# Shaping an antibody Fv against a Streptomyces Wbl protein

Target, a 4Fe-4S Wbl-type domain-containing protein from Streptomyces: MSHQRDLPMPPLTGDEPCTTTYGFFLDNYDQHSGDVVAASTMCRRCPLVRACFIWALANPTLSTDGIWGATTPWQRKQLRKELRHRLGSQSMKRALRSEYARAVAALPRSTA

Starting Fv: VH: QVQLQESGPGLVKPSETLSLTCTVSGFMNDNTDFHWVRQAPGKGLEWLGVINSEGDAYYNTPFTSRLTISVDTSKNQFSLKLSSVTAADTAVYYCARERNGAFDHWGQGTLVTVSS VL: EIVLTQSPDFQSVTPKEKVTITCRASQSASFMLHWYQQKPDQSPKLLIKHRTKRISGIPSRFSGSGSGTDFTLTINSLEAEDAATYYCQQFNYSGFTFGQGTKLEIK

Computed backbone of the complex, before any changes:
């Protein structure tokens, strides 16, 4: 049976842009605003970007606000709607779990 | 301007279910979440859980087995049910609106006493 | 889980003095750290959000600072109406947590 929190927390190291720089929780999430562009750009450089994005999709009330994995709240809401429509709620949960496990497994262990 | 108002019985017997409703004047939208927070007499604030306008809820770990939060957006209401209460659940219960991780609007609070 | 520990638990302060209240997080709370004022028999009131952003209508004598695990609320010239309990609060992947509170009394 599903746990209240479907996915474990992303494996943060403490060096991620959102842990060292503020500006990921905004008053305006218009995708063309400078604040959204800046935060999204920082997320795209983060090795956890994909895992963080999938985690946020799976945890709507813990990600209602904020830029998560270079996505806005509206983008995530639309994606959840599309996934629920195409897959149904149970298949969506399974797909998110599978994609999360793949994203975490693909994380770099060290850089050359 | 958002206003929140708690309502429900002020006295609940041990082992029964505490039930409260929060009425939100204004609007419930995609960018805000609604929470229950309580405060035992003389104690600090304790977060209970959150719900969004789509009915997705998340509960603080100690309460996951006893707490249910629900929403009725057609009535601009969300509610709390806490089962199997004891004297330790005696507290002022607040509903609050959250945006960007901060509770920017609070109800006035309602005291619920758990007593025989 | 993140634990927020405030210091001091209470303090008696003379009007016009500077007051500093600290909040220490057991893990980094750089995401979202906020401060509330609660006067006796009243609901909490948000003072400062996102570490440093004062809410509209809050007097300029209130300021917030800090990063990582150490955060501070400063009241630069205390007034009698500032007698209250102050709470820090954070939000992260684990949810929402409050500090235990700091009670200020005016002498």
């Amino acid at each position: 049976m599903s746990h209240q929190r479907d996915l474990p927390m992303p494996p943060l190291t403490g060096d991620e842009p959102c842990t060292t720089t503020y500006g990921f929780f905004l008053d305006n999430y218009d995708q063309h605003s400078g604040d959204v562009v800046a935060a999204s750009t920082m997320c795209r450089r983060c090795p956890l970007v994909r895992a963080c994005f999938i985690w946020a999709l799976a945890n709507p009330t813990l990600s209602t606000d904020g830029i998560w994995g270079a996505t806005t709240p509206w983008q995530r809401k639309q994606l959840r709607k599309e996934l629920r429509h195409r897959l149904g709620s149970q298949s969506m949960k399974r797909a998110l779990r599978s994609e999360y496990a793949r994203a975490v497994a693909a994380l770099p262990r060290s850089t050359a | 301007q958002v206003q929140l108002q708690e309502s429900g019985p002020g006295l609940v017997k041990p082992s029964e279910t505490l039930s409260l409703t929060c009425t939100v004047s204004g609007f419930m939208n995609d960018n805000t979440d609604f929470h229950w927070v309580r405060q035992a007499p003389g104690k600090g604030l304790e977060w209970l859980g959150v719900i969004n306008s789509e009915g997705d809820a998340y509960y603080n770990t100690p309460f996951t087995s006893r707490l249910t939060i629900s929403v009725d957006t057609s009535k601009n209401q969300f509610s709390l049910k806490l089962s199997s209460v004891t004297a330790a659940d005696t507290a002022v219960y607040y509903c609050a609106r959250e945006r960007n991780g901060a509770f920017d609007h609070w109800g006035q609070g309602t005291l619920v006493t758990v007593s025989s | 889980e993140i634990v927020l520990t405030q210091s001091p638990d209470f303090q008696s302060v003379t009007p016009k003095e500077k007051v500093t209240i600290t909040c220490r997080a057991s893990q980094s709370a750089s995401f979202m750290l906020h401060w509330y004022q609660q006067k006796p028999d009243q609901s909490p009131k948000l003072l400062i959000k996102h570490r440093t952003k004062r809410i509209s209508g809050i007097p300029s004598r209130f300021s917030g600072s800090g990063s990582g695990t150490d955060f501070t609320l400063t009241i630069n010239s205390l007034e009698a109406e500032d007698a209250a309990t102050y709470y820090c609060q954070q939000f992260n992947y684990s949810g929402f947590t409050f500090g235990q509170g700091t009670k200020l009394e005016i002498k």

Nothing was measured: all structures and effects on binding were predicted by a model. Numbering is sequential along each chain, and residues not marked VH or VL are the target's.

The site consisted mostly of loops. VL CDR3 rested on hydrophobic Met9, Leu12, Trp55, Leu62 and Trp68, while VL CDR1 covered Phe25. The VH loops reached Gln4 and the stretch from Pro60 to Asp65, and the Fv formed salt bridges with Asp27 and Lys77. Each variant was built on the template, the best design so far.

## Threonine in place of VH Ala57, lysine in place of VL Phe31, serine in place of VL Tyr93

This variant was predicted to bind more weakly and could not be placed reliably. VL Tyr93 had packed against Met9, Leu12, Trp55 and Trp68, a surface that small, polar serine probably could not cover.

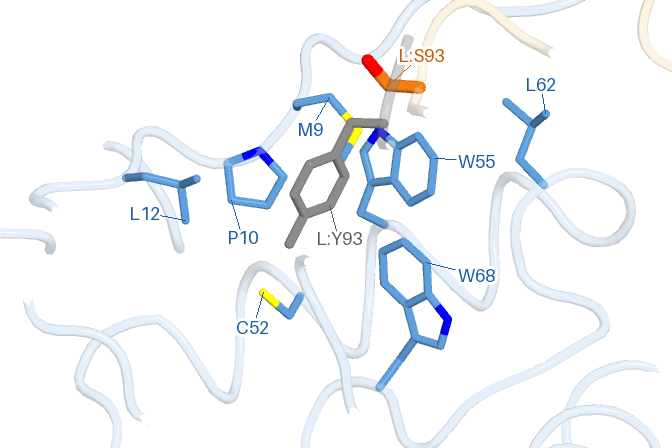
Serine (orange) in place of VL Tyr93 (gray), with target residues including Met9, Trp55 and Trp68 (blue). Only one of the repeated predictions is pictured each time, with dashes for its possible hydrogen bonds; some don't hold up in repeat predictions, and the text doesn't count them.

## Histidine in place of VH Asn100, methionine in place of VL Phe31, serine in place of VL Thr52

Predicted to bind more tightly, this variant became the template. In CDR3, VH Asn100 had simply rested against Asp65. Histidine, whose ring can both pack and hydrogen-bond, lay against Phe25 and Leu26 and bonded to Asp65 and the Leu26 backbone. VH Arg99 also gained a salt bridge to Asp27.

VL residue 31 gave up Phe25, and VL residue 52 still made no steady contact. Histidine therefore seemed the likeliest contributor, though it was not tested alone.

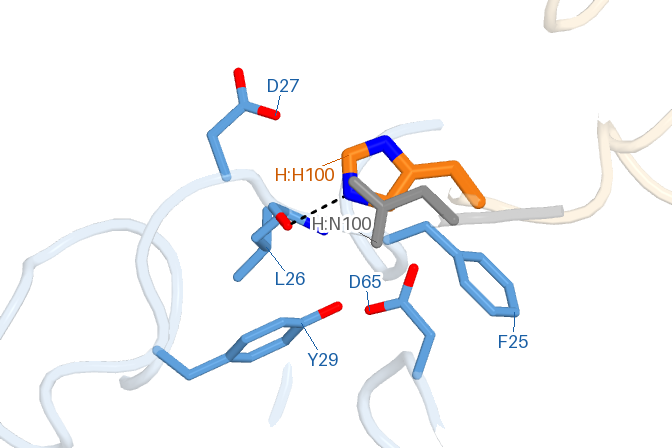
Histidine in place of VH Asn100, with Phe25, Leu26 and Asp65.

## Valine in place of VL Phe91, threonine in place of VL Ser94, tyrosine in place of VL Phe96

These CDR3 changes were computed to be unfavorable. VL Phe91 had touched Phe25, Leu62 and Trp68, whereas the shorter valine held none of them. The tyrosine hydrogen-bonded to the Thr61 backbone, but the Fv shifted and VH Arg99 lost Asp27.

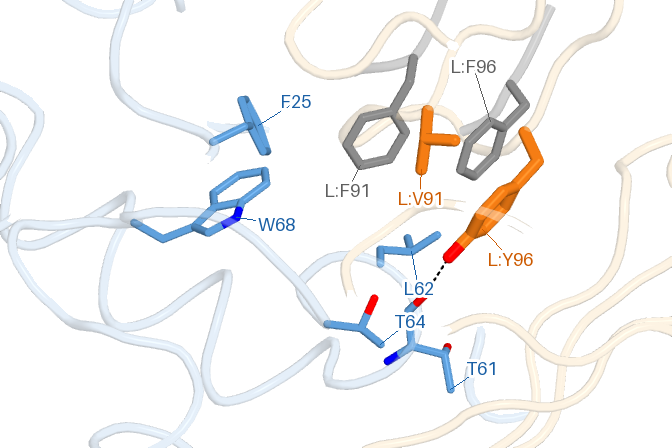
Valine and tyrosine at VL 91 and 96, with Phe25, Thr61 and Trp68.

## Glutamine in place of VH Tyr58, asparagine in place of VH Arg99, aspartate in place of VL Lys53, tryptophan in place of VL Ser94

A far weaker binder was expected, with no dependable structure. Likely costs included the salt bridge to Asp27, which neutral asparagine cannot form, and the packing of VH Tyr58, in CDR2, against Gln4 and Leu62.

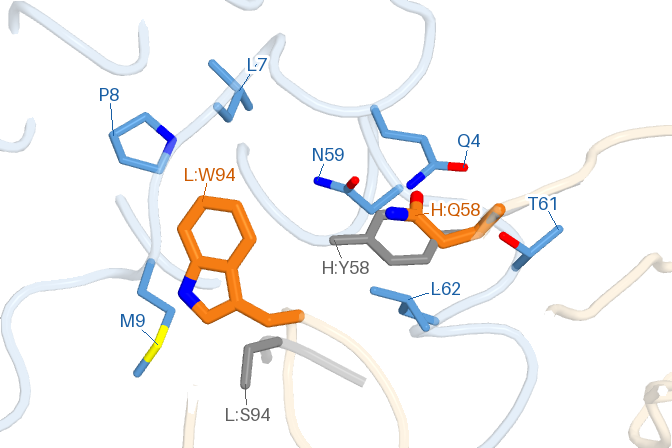
Glutamine at VH 58 and tryptophan at VL 94, overlaid on the template's pose, with Gln4, Met9 and Leu62.

## Serine in place of both VL Phe91 and VL Tyr93, asparagine in place of VL Ser94

This set was predicted to be severely damaging. Its contacts were uncertain, but stripping both rings from VL CDR3 presumably uncovered the hydrophobic patch around Trp68.

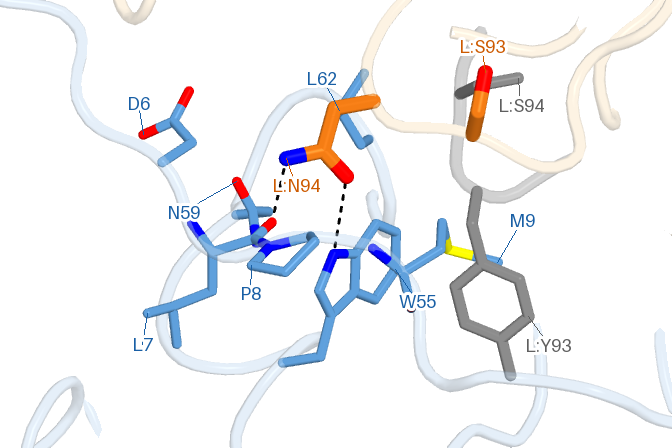
Serine and asparagine at VL 93 and 94, with Met9, Trp55 and Leu62.

## Glycine in place of VH Asp30, isoleucine in place of VH Tyr58, leucine in place of VL Phe91, alanine in place of VL Tyr93

Binding was predicted to be much weaker, and the geometry was unresolved. Smaller aliphatic side chains may have been poor substitutes for broad rings, though glycine also removed the charge that paired with Lys77.

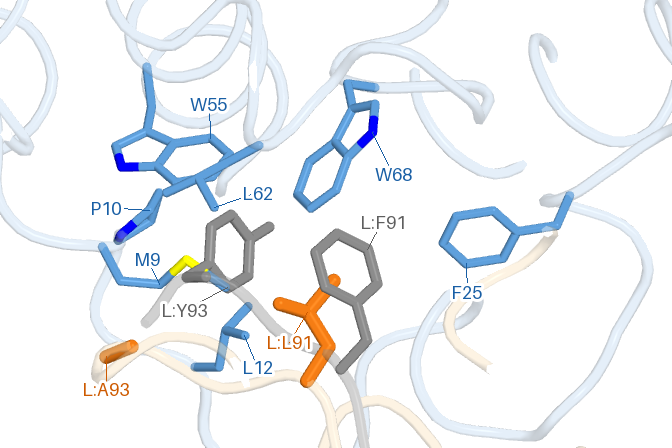
Leucine and alanine at VL 91 and 93, with Phe25, Trp55 and Trp68.

## Valine in place of VH Thr32, glutamate in place of VH Tyr58, tyrosine in place of VL Met31, histidine in place of VL Ser94

The combination was computed to be strongly unfavorable, without a trustworthy pose. Of the replaced residues, only VH Tyr58 had packed firmly, making its loss a plausible cause.

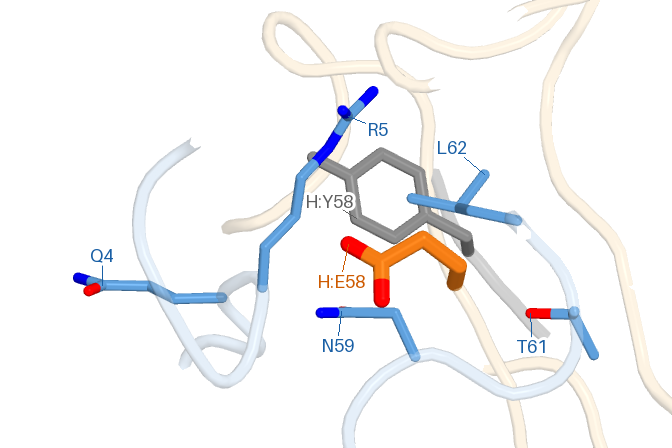
Glutamate in place of VH Tyr58, with Gln4, Arg5 and Leu62.

## Glutamate in place of VH Asp56, glycine in place of VH His100, threonine in place of VL Ser94

These changes were predicted to be tolerated, with binding about level, and the template stayed. The Fv sat differently: glycine made backbone hydrogen bonds with Thr61 and Thr64, while glutamate paired with Lys93 but approached like-charged Asp6. The new bonds may have offset the lost histidine contacts.

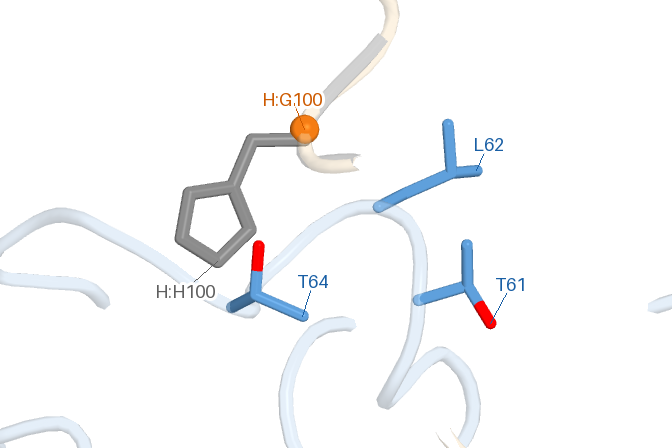
Glycine in place of VH His100, with Thr61, Leu62 and Thr64, the template overlaid on the new pose.

## Serine in place of VH Asp30, tyrosine in place of VL Ser30, tryptophan in place of VL Phe91, threonine in place of VL Tyr93

This variant was expected to be a much weaker binder, and its placement was uncertain. New rings elsewhere apparently could not make up for losing VL Tyr93 and the Lys77 salt bridge.

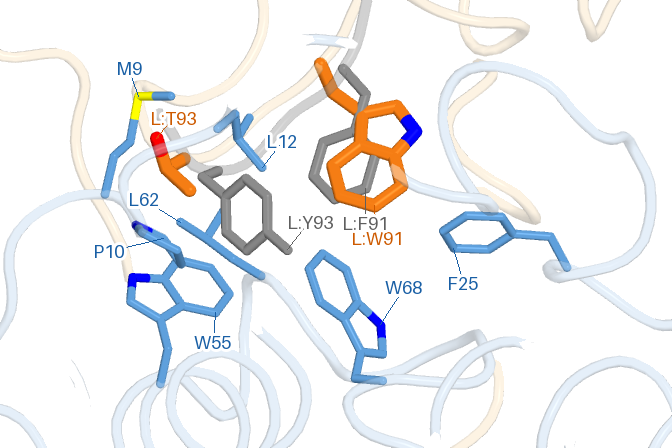
Tryptophan and threonine at VL 91 and 93, overlaid on the template's pose, with Trp55 and Trp68.

## Glycine in place of VH Arg99, aspartate in place of VH His100, phenylalanine in place of VL Tyr93

Far weaker binding was predicted, with no reliable complex. VH CDR3 became more negative beside Asp27 and Asp65, suggesting repulsion. Phenylalanine kept the VL ring, but any cost of the missing hydroxyl could not be separated out.

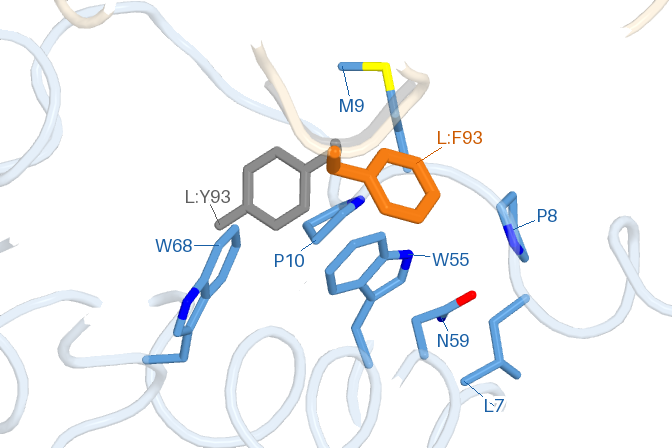
Phenylalanine at VL 93, overlaid on the template's pose, with Met9, Trp55 and Trp68.

## Leucine in place of VH Val50, tyrosine in place of both VH His100 and VL Met32, methionine in place of VL Asn92

These changes were predicted to be highly damaging. VH His100 and VL Met32 had both touched Phe25, so two tyrosines may have crowded it, although no dependable structure showed this.

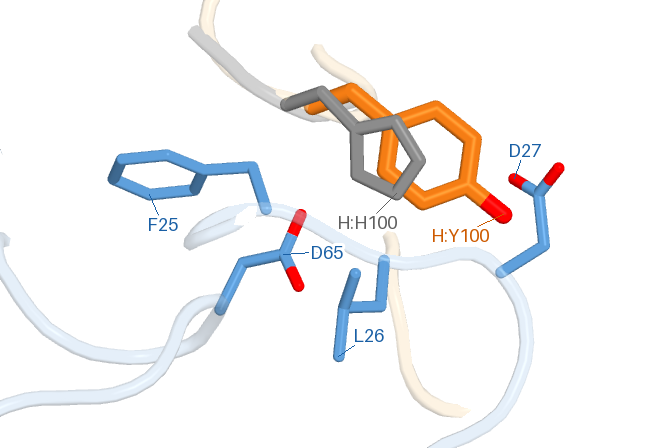
Tyrosine at VH 100, overlaid on the template's pose, with Phe25, Leu26 and Asp65.

## Phenylalanine in place of VH Val50, leucine in place of both VL Met31 and VL Met32

The result was computed to be very unfavorable, leaving the contacts unknown. Phenylalanine was perhaps too bulky beside Thr61, or branched leucine fitted Phe25 less well than flexible methionine.

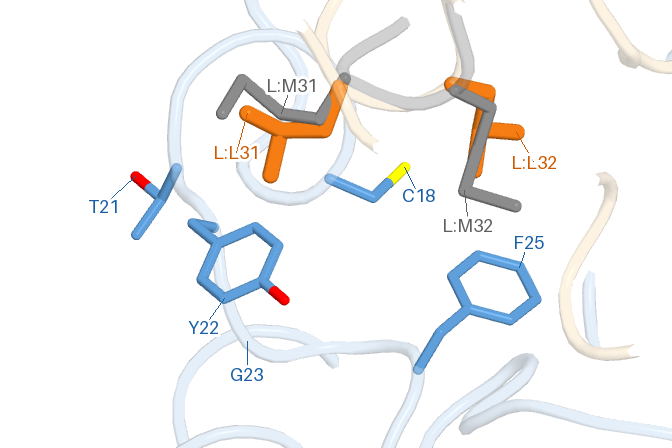
Leucines at VL 31 and 32, overlaid on the template's pose, with Cys18 and Phe25.

## Leucine in place of VH Asn52, VL Met31 and VL Met32, tryptophan in place of VL Phe91

This variant was predicted to bind far more weakly and found no convincing pose. It lost a polar neighbor of Thr61 and reshaped the packing around Phe25, either of which might have mattered.

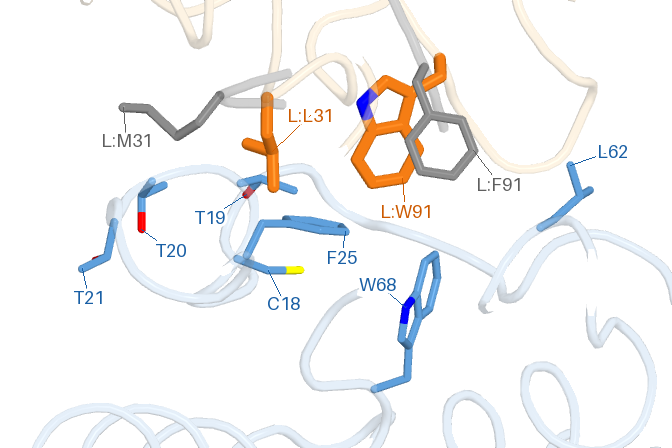
Leucine and tryptophan at VL 31 and 91, overlaid on the template's pose, with Cys18, Phe25 and Trp68.

## Lysine in place of VH Arg99, serine in place of both VL Phe91 and VL Tyr93

A much weaker binder was expected, its orientation unclear. Lysine preserved the charge facing Asp27, so suspicion fell on the missing rings.

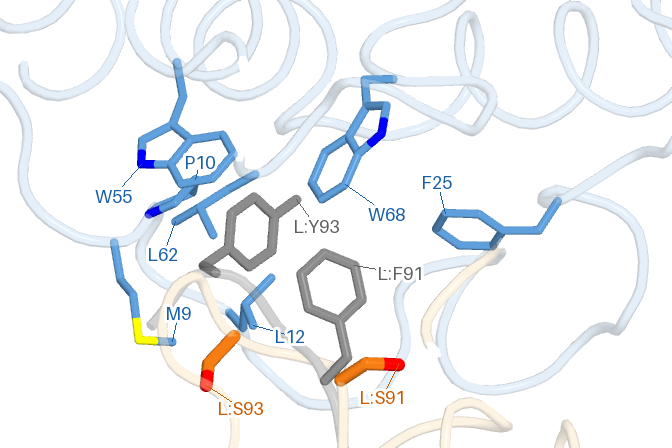
Serines at VL 91 and 93, overlaid on the template's pose, with Trp55 and Trp68.

## Threonine in place of VH Asn52, glutamate in place of VH Tyr58, methionine in place of VH Gly101, phenylalanine in place of VL Met32

Together these were computed to be strongly unfavorable. Packing at Gln4, Phe25, Thr61 or Leu62 may have suffered, but the modelled complex was too uncertain to tell.

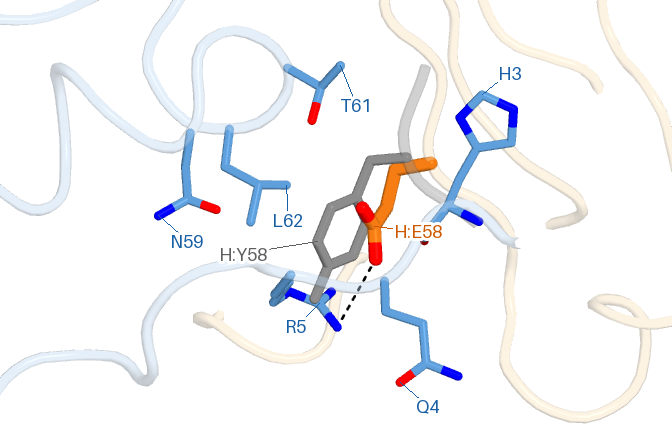
Glutamate in place of VH Tyr58, with Gln4, Thr61 and Leu62.

## Glutamate in place of VH Tyr58, arginine in place of VL Lys53, serine in place of both VL Phe91 and VL Tyr93

This set was predicted to be severely damaging and gave no reliable placement. Both chains lost rings that had rested on Leu62, which probably mattered more than the conservative change beside Tyr22.

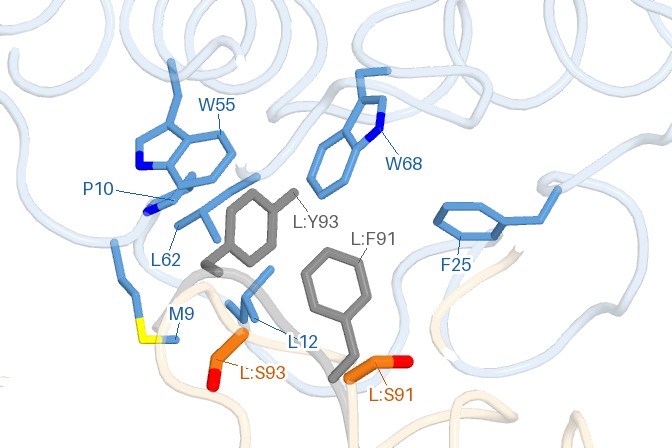
Serines at VL 91 and 93, overlaid on the template's pose, with Leu62 and Trp68.

## Asparagine in place of VH Asp33, phenylalanine in place of VH Asp56, lysine in place of VH Arg99, methionine in place of VH Gly101

This variant was predicted to bind far more tightly and became the template. In CDR1, VH Asn33 kept the hydrogen bond to Thr64 and added one to the Thr61 backbone; an amide can donate as well as accept. In CDR2, VH Phe56 set a nonpolar ring against Pro60, and its backbone bonded to Thr61. In CDR3, VH Lys99 retained the Asp27 salt bridge, while VH Met101 reached Phe25, which glycine had not.

Nearby, VH Asn52 traded packing on Thr61 for a bond to Thr64, and VH His100 lost its side-chain bond to Asp65. More nonpolar contact and fewer carboxylates to strip of water plausibly explained the gain, but no single change could be credited.

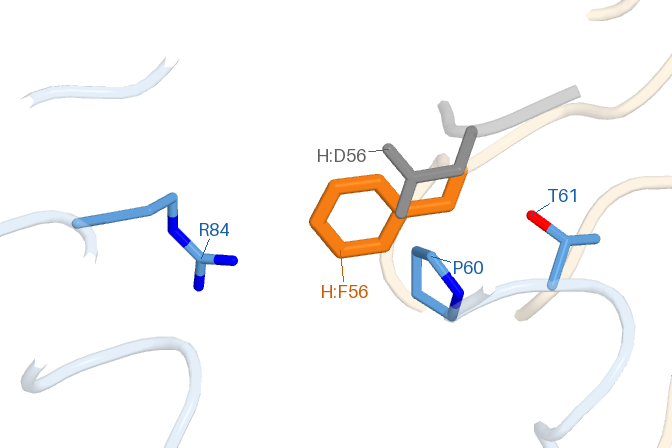
Phenylalanine in place of VH Asp56, with Pro60, Thr61 and Arg84.

## Threonine in place of VH Ala57, glutamate in place of VH Tyr58, phenylalanine in place of VL Met32, asparagine in place of VL Ser94

Much weaker binding was predicted. Glutamate kept Thr61 and Leu62 and bonded to His3, but lost the tyrosine's contacts with Gln4 and Asp6. VH Tyr59 also lost its backbone bond to Gln4, and VL Phe91 left Trp68. Contacts at the other changed positions differed little, which pointed tentatively to the loss of VH Tyr58.

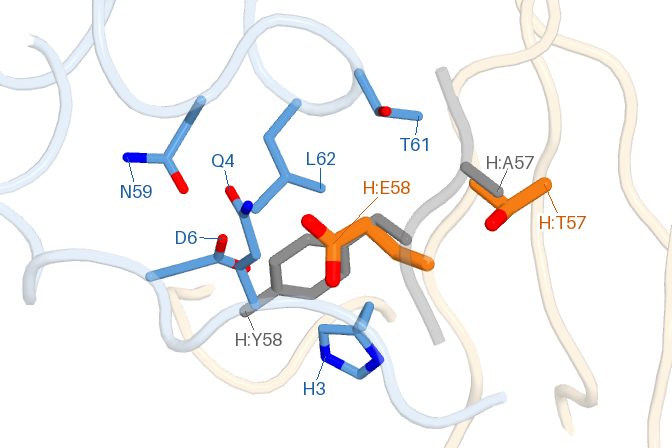
Threonine and glutamate at VH 57 and 58, with His3, Gln4 and Asp6.

## The resulting Fv and the target's preferences

The best design combined VH Asn33, VH Phe56, VH Lys99 and VH Met101 with the earlier VH His100, VL Met31 and VL Ser52. It was predicted to bind far more tightly than the start, through a confidently modelled interface.

Its sequence: VH: QVQLQESGPGLVKPSETLSLTCTVSGFMNDNTNFHWVRQAPGKGLEWLGVINSEGFAYYNTPFTSRLTISVDTSKNQFSLKLSSVTAADTAVYYCAREKHMAFDHWGQGTLVTVSS VL: EIVLTQSPDFQSVTPKEKVTITCRASQSASMMLHWYQQKPDQSPKLLIKHRSKRISGIPSRFSGSGSGTDFTLTINSLEAEDAATYYCQQFNYSGFTFGQGTKLEIK

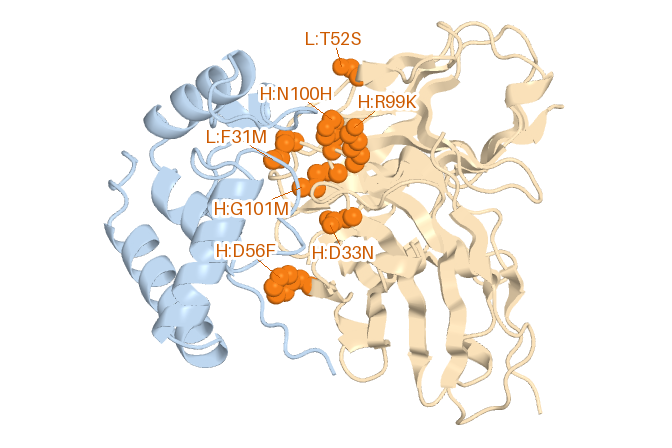
The final complex, with the target pale blue, the Fv pale orange and changed side chains as orange spheres.

The predictions favored aromatic rings at three positions: VL Phe91 and VL Tyr93 on the patch around Trp55 and Trp68, and VH Tyr58 between Gln4 and Leu62. Around Phe25 they favored VH His100 with flexible methionines at VH 101 and VL 32. They also favored a positive charge at VH 99 for Asp27, amides at VH 33 and VH 52 near Thr64, and a nonpolar ring at VH 56 against Pro60.

Since changes always came in groups, these preferences remained inferences. The predictions argued against shrinking the three aromatic anchors, making VH CDR3 more acidic, enlarging VH Val50, or replacing VL Met32 with a branched or aromatic side chain.